User: The target is PTS sugar transporter subunit IIB from Collinsella aerofaciens, possibly just one domain of it: MAKKKVLFVCATGVATSTVVEEKVIEYCKERGIDADFDQRNVASIAQIGEDFDLIVSTCQVTSQVSTPIVNGLPILTGFGDAAVYAKIAEILTA

The starting binder is a nanobody, numbered sequentially along the chain: QVQLQESGGGVVGPGGSLRLACAFSGRTSGISSMAWFRQTPGEERDFVAAIDMAGGLPSYGDFVEGRFTITRDNAKNTVNLQMNFLKPEDTADYYCAAKLPVTERLEKVYWGQGTQVTVSS

Co-folded model of the target and the binder:
């Protein structure tokens, strides 16, 4: 069983991706989803994004990668987050 | 206690614009985020837009498709929703919500009474 890898990105040093990462980690733990998590600046996507199974972003991503990208801002606010969590779970358990 | 009062709803033709406002009052210093939802009879509330109160970062439901803009006005203690290019499917009661963290793991959500938006030809 290969672990899925999740990349959290934000523009530059913004704490919003850290809050989102903490919430996604807890969601995965509660549901028994085993994944590895990493956090980088959005600029890193061009170099390393293809190494990940999912990218969760709190900023606009202009890089072209095949890795699925989801908007993490609904997780930050806690409004509209159920649909984002459902998409994350779908990708990580596929 | 947090009180929320929506305003700005009304009737408009397709392609029209409306600006909703949510005035918040009471013990407002702890509000972490605010949002707009909408609801048609017999359906669950649909997420429209949210704003993080510390950083002002907006997010939107997929159906918004760039047509709506959520902003906050700290001077007036309002959160506003500018709705452009309205479609008949945007017809709904629009509700403001505010989230207030109580503890690390517990938060309270306050809701307004709603304002009706009707888009009809």
């Amino acid at each position: 069983m290969a672990k899925k890898k999740v990349l959290f990105v934000c523009a530059t040093g913004v704490a919003t991706s850290t809050v989102v990462e903490e919430k996604v980690i807890e969601y995965c733990k509660e549901r028994g989803i085993d994944a590895d998590f990493d956090q980088r600046n959005v600029a890193s996507i061009a170099q390393i994004g293809e190494d990940f199974d999912l990218i969760v972003s709190t900023c606009q991503v202009t890089s072209q990668v095949s890795t699925p990208i989801v908007n993490g801002l609904p997780i930050l606010t806690g409004f509209g987050d159920a649909a984002v969590y459902a998409k994350i779970a779908e990708i990580l358990t596929a | 206690q947090v009180q929320l009062q929506e305003s700005g709803g009304g009737v408009v033709g397709p392609g029209g614009s409306l600006r909703l406002a949510c005035a918040f009052s009471g013990r407002t210093s702890g509000i972490s985020s605010m949002a707009w939802f909408r609801q048609t009879p017999g359906e669950e509330r649909d997420f429209v837009a949210a704003i993080d109160m510390a950083g002002g970062l907006p997010s939107y439901g997929d159906f918004v498709e760039g047509r709506f803009t959520i902003t906050r006005d700290n001077a007036k203690n309002t959160v506003n929703l500018q709705m452009n290019f309205l479609k008949p499917e945007d017809t709904a009661d629009y509700y403001c919500a505010a989230k207030l963290p109580v503890t690390e793991r517990l938060e309270k959500v306050y809701w307004g009474q709603g304002t009706q938006v009707t888009v009809s030809s």

What does the site look like?

Model: It combines the target's helical residues T16, V19, K23, L73, P74, L76 and T77 with its loop residues V14, G78, F79 and G80, a largely nonpolar surface. Every structure and outcome here is computed, and none is measured. Each round mutates the best binder so far, the incumbent, and is judged against it.

User: The first mutation is S33A, in CDR1. Estimate whether it improves, impairs or maintains binding.

Model: It likely improves predicted binding, and becomes the incumbent. The starting design has no reliable placement on the target, whereas A33 rests against target T77 and F79. Dropping the hydroxyl plausibly suits a snug, nonpolar spot.

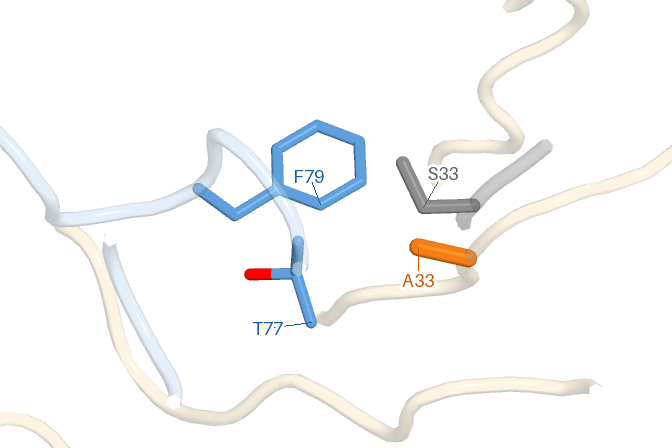
S33A beside target T77 and F79, with the old side chain gray, the new one orange and target residues blue. Here and below, any dashes link polar atoms that lie close in one sampled model; the description keeps to bonds found in a majority of the models.

User: Pick the word for predicted binding after D52Y, in CDR2: stronger or weaker?

Model: Stronger, so Y52 is carried forward. The aspartate meets target L76, and the tyrosine reaches T77 as well. An aromatic ring is probably a better neighbor for leucine than a charged carboxylate is.

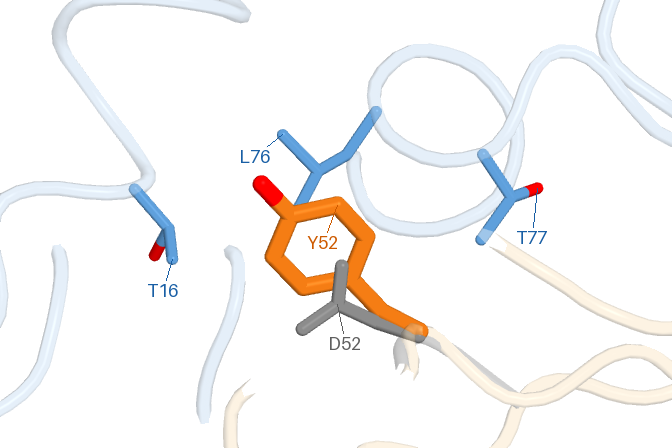
D52Y with target T16, L76 and T77.

User: Does predicted binding rise after A33P?

Model: No, it falls sharply. Alanine sits against target T77 and F79, but with proline the complex becomes uncertain. Proline restricts the backbone and removes an amide hydrogen, which may distort this end of CDR1.

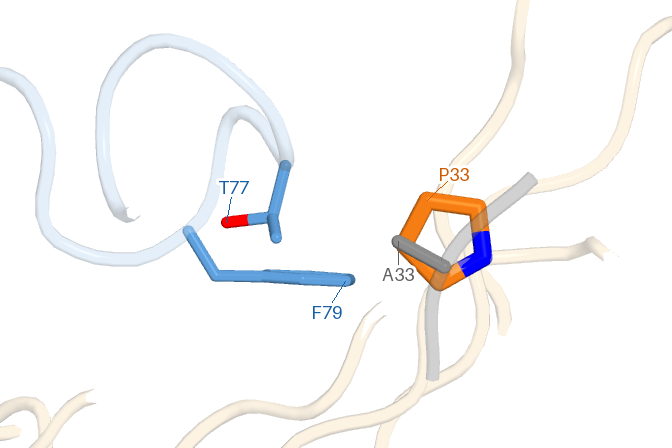
A33P with target T77 and F79.

User: Would I51L, in CDR2, bind more weakly than the incumbent, or more strongly?

Model: Probably neither; the predictions are roughly equal, and I51 stays. Both isomers only graze target T77, so little changes at the interface.

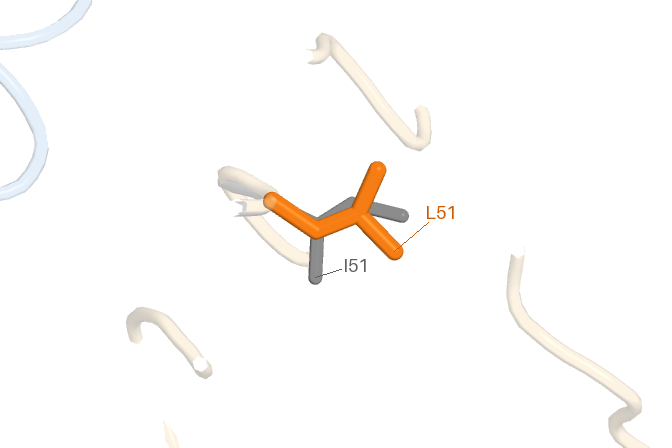
I51L, with no target residue near enough to be drawn.

User: Is a variant combining A35L in CDR1 with A50K and P58Y in CDR2 predicted to be the better binder?

Model: No, it is predicted far worse and has no dependable pose. In the incumbent, A35 contacts target F79, A50 contacts T77 and F79, and P58 brushes L73. All the replacements are larger and lysine adds charge, so crowding is plausible, but this round cannot single out a cause.

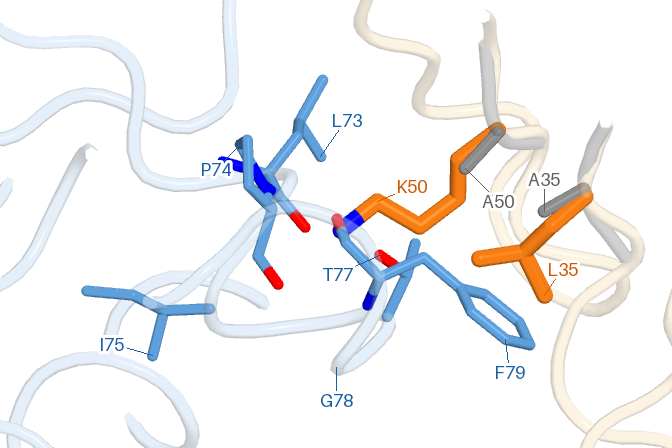
A50K and A35L laid onto the earlier pose, near target L73, P74, T77, G78 and F79.

User: Estimate the effect of A50Y alone.

Model: It likely impairs binding severely, as the model can no longer place the binder with confidence. The A50 methyl lies against target T77 and F79, apparently leaving no room for a ring.

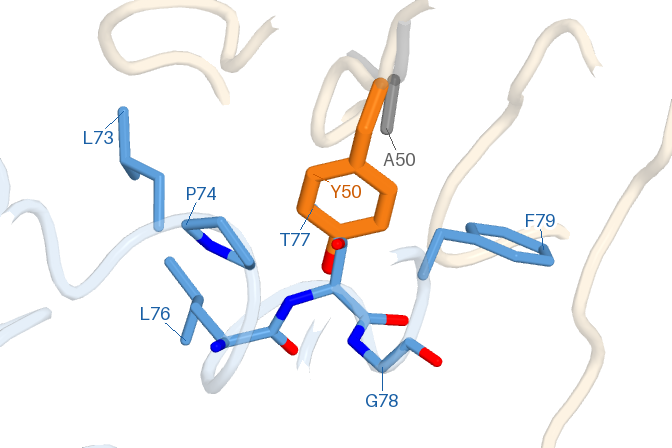
A50Y laid onto the earlier pose, near target L76, T77, G78 and F79.

User: And A35F: stronger or weaker?

Model: Much weaker in the prediction, with no trustworthy pose. A35 touches target F79, and although two phenyl rings can pair favorably, the new one probably takes the space F79 needs.

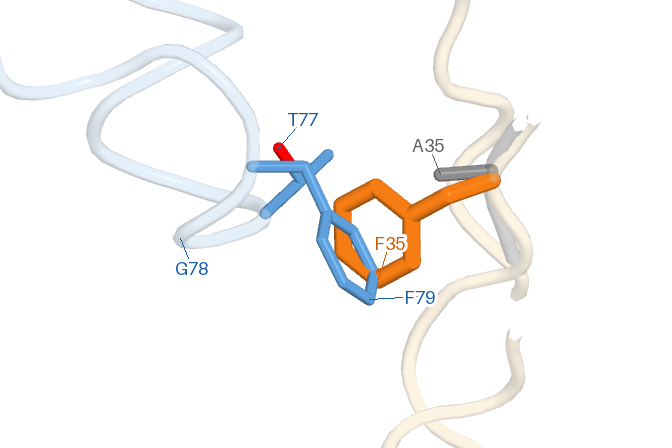
A35F laid onto the earlier pose, near target T77, G78 and F79.

User: Determine whether binding rises after I51V.

Model: No, it is predicted to fall steeply, and the placement becomes unreliable. I51 only skims target T77, so its contacts do not explain this. Since leucine is tolerated, the smaller valine may underfill the nanobody's own interior.

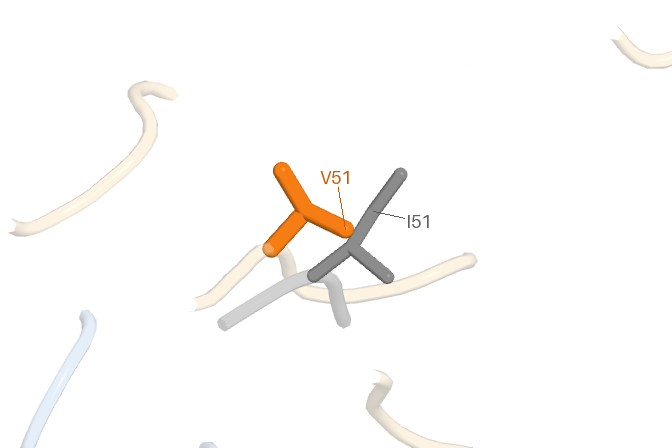
I51V, with no target residue close enough to show.

User: Would S59G, in CDR2, bind more weakly or more strongly?

Model: Far more weakly, the prediction suggests. Serine leans on target P74, while the glycine variant finds no convincing pose. Losing the side chain removes that contact and may also loosen the backbone.

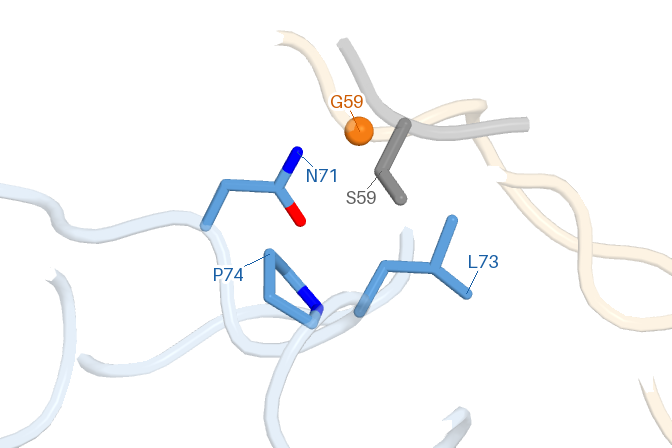
S59G with target N71, L73 and P74.

User: Is A97Y, in CDR3, predicted to be the better binder?

Model: No, it is predicted much worse, with the complex left unresolved. A97 is another alanine against target F79. Small residues seem to shape a hollow for that ring, which tyrosine would fill.

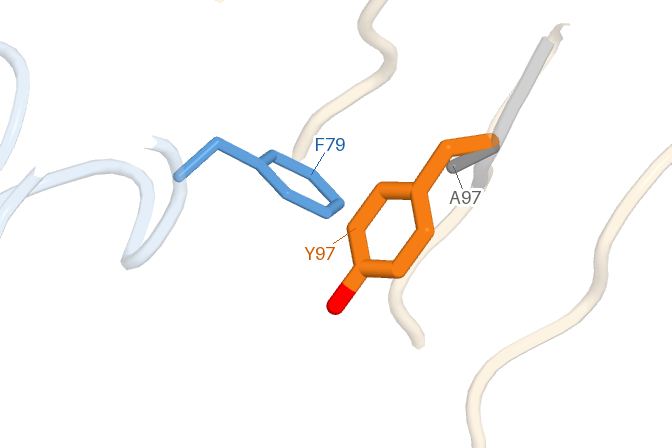
A97Y laid onto the earlier pose, near target F79.

User: Estimate the joint effect of G55L and S59N in CDR2 and V109T in CDR3.

Model: They likely improve predicted binding, and all three enter the incumbent. G55 has no consistent contact, while L55 lightly touches target V14 and T16. N59 keeps serine's contact with target P74, adds L73, and hydrogen-bonds to T77 and the backbone of F79. T109 meets target F79, as valine does.

Meanwhile, binder K99 gains contact with target G78 but loses its hydrogen bond to the T77 backbone, and binder Y52 lets go of T77. The asparagine amide, able to donate and accept hydrogen bonds, is an appealing explanation, but its contribution is not isolated.

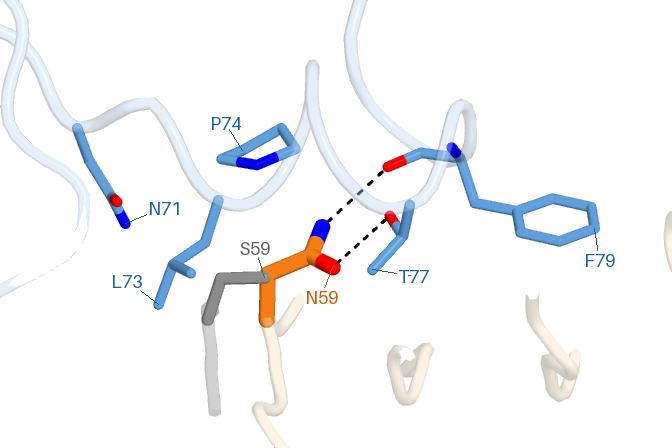
S59N with target N71, L73, P74, T77 and F79.

User: Pick the word for Y52L: stronger or weaker?

Model: Weaker, by a wide predicted margin. Tyrosine now contacts target L76, and leucine reaches both L76 and T77, so the contacts do not account for the loss. The ring's flat shape or its hydroxyl may matter.

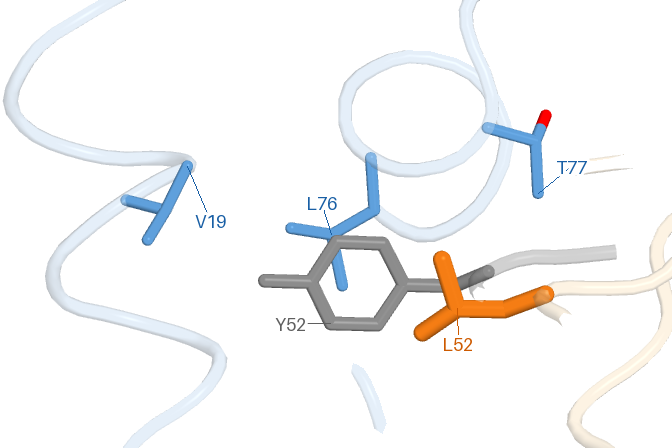
Y52L with target V19, L76 and T77.

User: Does binding rise after M34E, in CDR1?

Model: No, predicted binding drops heavily. Either residue only grazes target F79, but the pose shifts. Binder Y52 trades target L76 for L73, P74 and T77, while binder A50 loses T77 and binder L57 loses L73. This methionine usually points into a nanobody's core, so a buried charge may be disturbing the binding face.

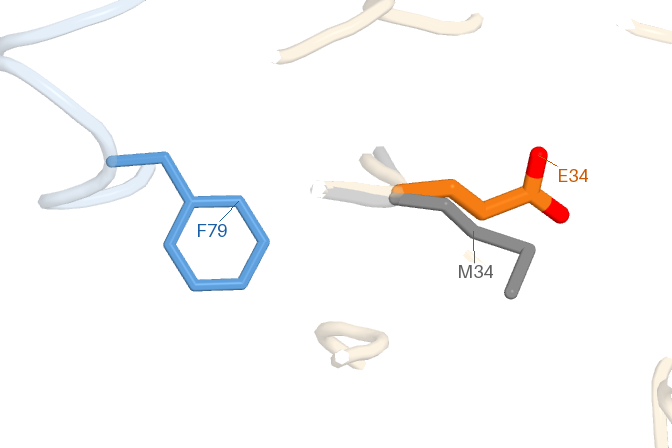
M34E near target F79, with the old binder laid onto the new pose.

User: Would reverting with T109V bind more weakly or more strongly than the incumbent?

Model: Probably neither; they are predicted about level, and T109 stays. Valine touches target F79 more lightly, and binder K99 swaps packing against target G78 for a hydrogen bond to its backbone. The threonine hydroxyl looks dispensable, so the earlier joint gain more likely comes from G55L, S59N or both.

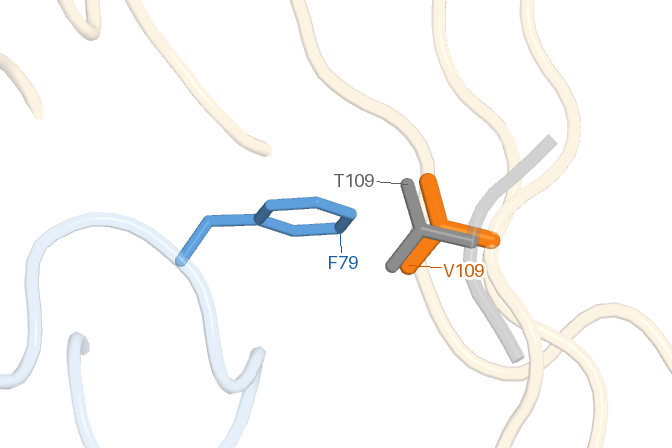
T109V with target F79.

User: Is Y52V predicted to be the better binder?

Model: No, it is predicted far worse. Valine still meets target L76, as tyrosine does. As with leucine, a branched nonpolar side chain seems a poor substitute for the ring.

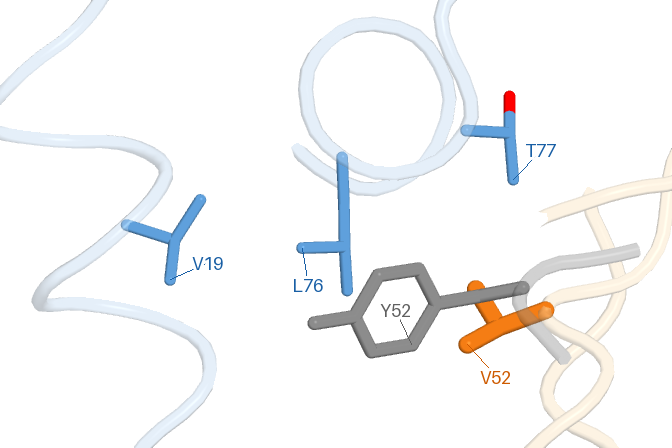
Y52V with target V19, L76 and T77.

User: Estimate whether Y52A improves, impairs or maintains binding.

Model: It likely impairs predicted binding, plainly but less than leucine or valine does. Alanine also keeps the contact with target L76. Because the smallest replacement costs least, size alone cannot explain the series; perhaps branched side chains fit awkwardly on top of losing the ring.

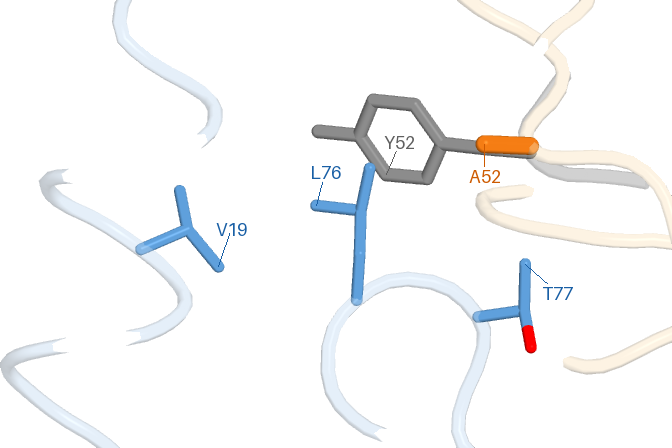
Y52A with target V19, L76 and T77.

User: For L57Q, in CDR2, is it stronger or weaker?

Model: Weaker, as modelled. Both side chains lie against target L73, but a polar amide is presumably a poorer partner for that leucine.

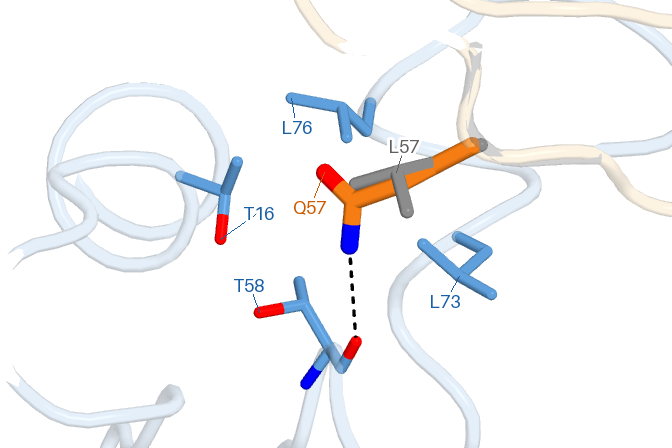
L57Q with target T16, T58, L73 and L76.

User: Determine whether binding rises after K99M, in CDR3.

Model: No, it falls greatly in the prediction, and no firm pose remains. K99 runs along target G78 and F79. Methionine offers a similar chain without the charged amine. Since K99 hydrogen-bonds to the target backbone in related designs, that polar tip may matter.

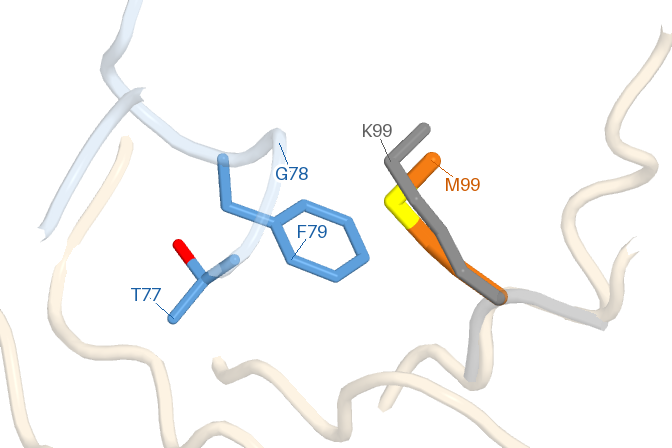
K99M laid onto the earlier pose, near target T77, G78 and F79.

User: Would A50Y, now made on this incumbent, bind more weakly or more strongly?

Model: Far more weakly, according to the prediction, again without a credible placement. A50 still sits against target T77 and F79, and the intervening mutations apparently open no space for tyrosine.

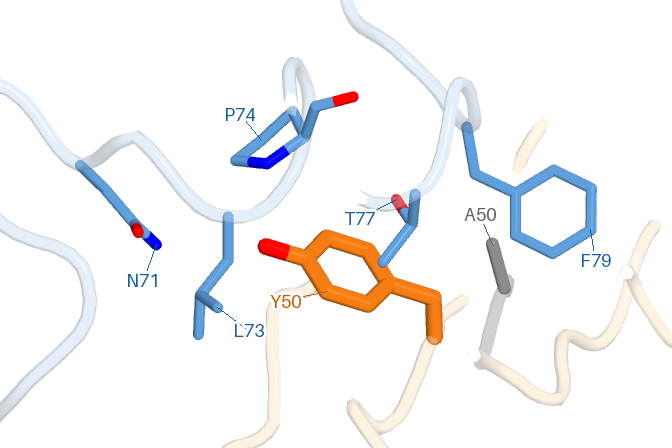
A50Y with target N71, L73, P74, T77 and F79.

User: Which design is best overall?

Model: The one carrying S33A, D52Y, G55L, S59N and V109T. It is predicted to bind far better than the start, with a confidently modelled interface.

Its sequence is: QVQLQESGGGVVGPGGSLRLACAFSGRTSGISAMAWFRQTPGEERDFVAAIYMALGLPNYGDFVEGRFTITRDNAKNTVNLQMNFLKPEDTADYYCAAKLPVTERLEKTYWGQGTQVTVSS

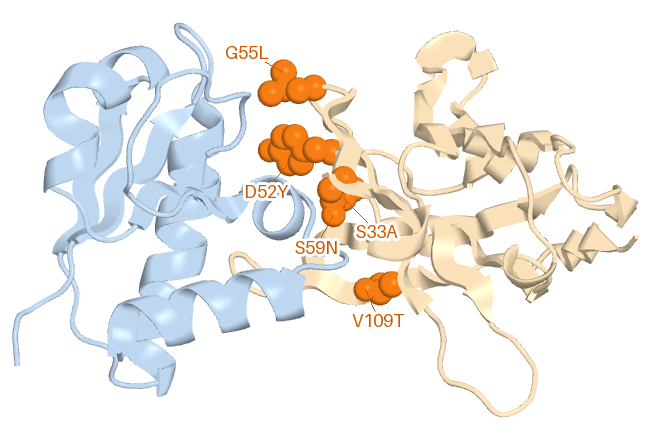
The whole final complex, target pale blue and binder pale orange, with side chains that differ from the start as orange spheres.

User: What does this target want from a binder?

Model: The predictions favor a pocket around target F79. The binder lines it with small residues, A33, A35, A50 and A97, alongside framework F37 and F47, whose rings are never varied here. K99 covers target G78 and F79 and is preferred to methionine, while position 109 accepts threonine or valine.

Beside the pocket, they favor binder Y52 against target L76 and nonpolar L57 against target L73. Binder N59 supplies hydrogen bonds to target T77 and the F79 backbone, though its benefit is not separated from that of L55.

They argue against bulky residues at binder positions 35, 50 and 97, proline at 33, glycine at 59, glutamine at 57, and aspartate or aliphatic residues at 52. Positions with little target contact need care too: the predictions favor methionine over glutamate at 34, and isoleucine or leucine over valine at 51.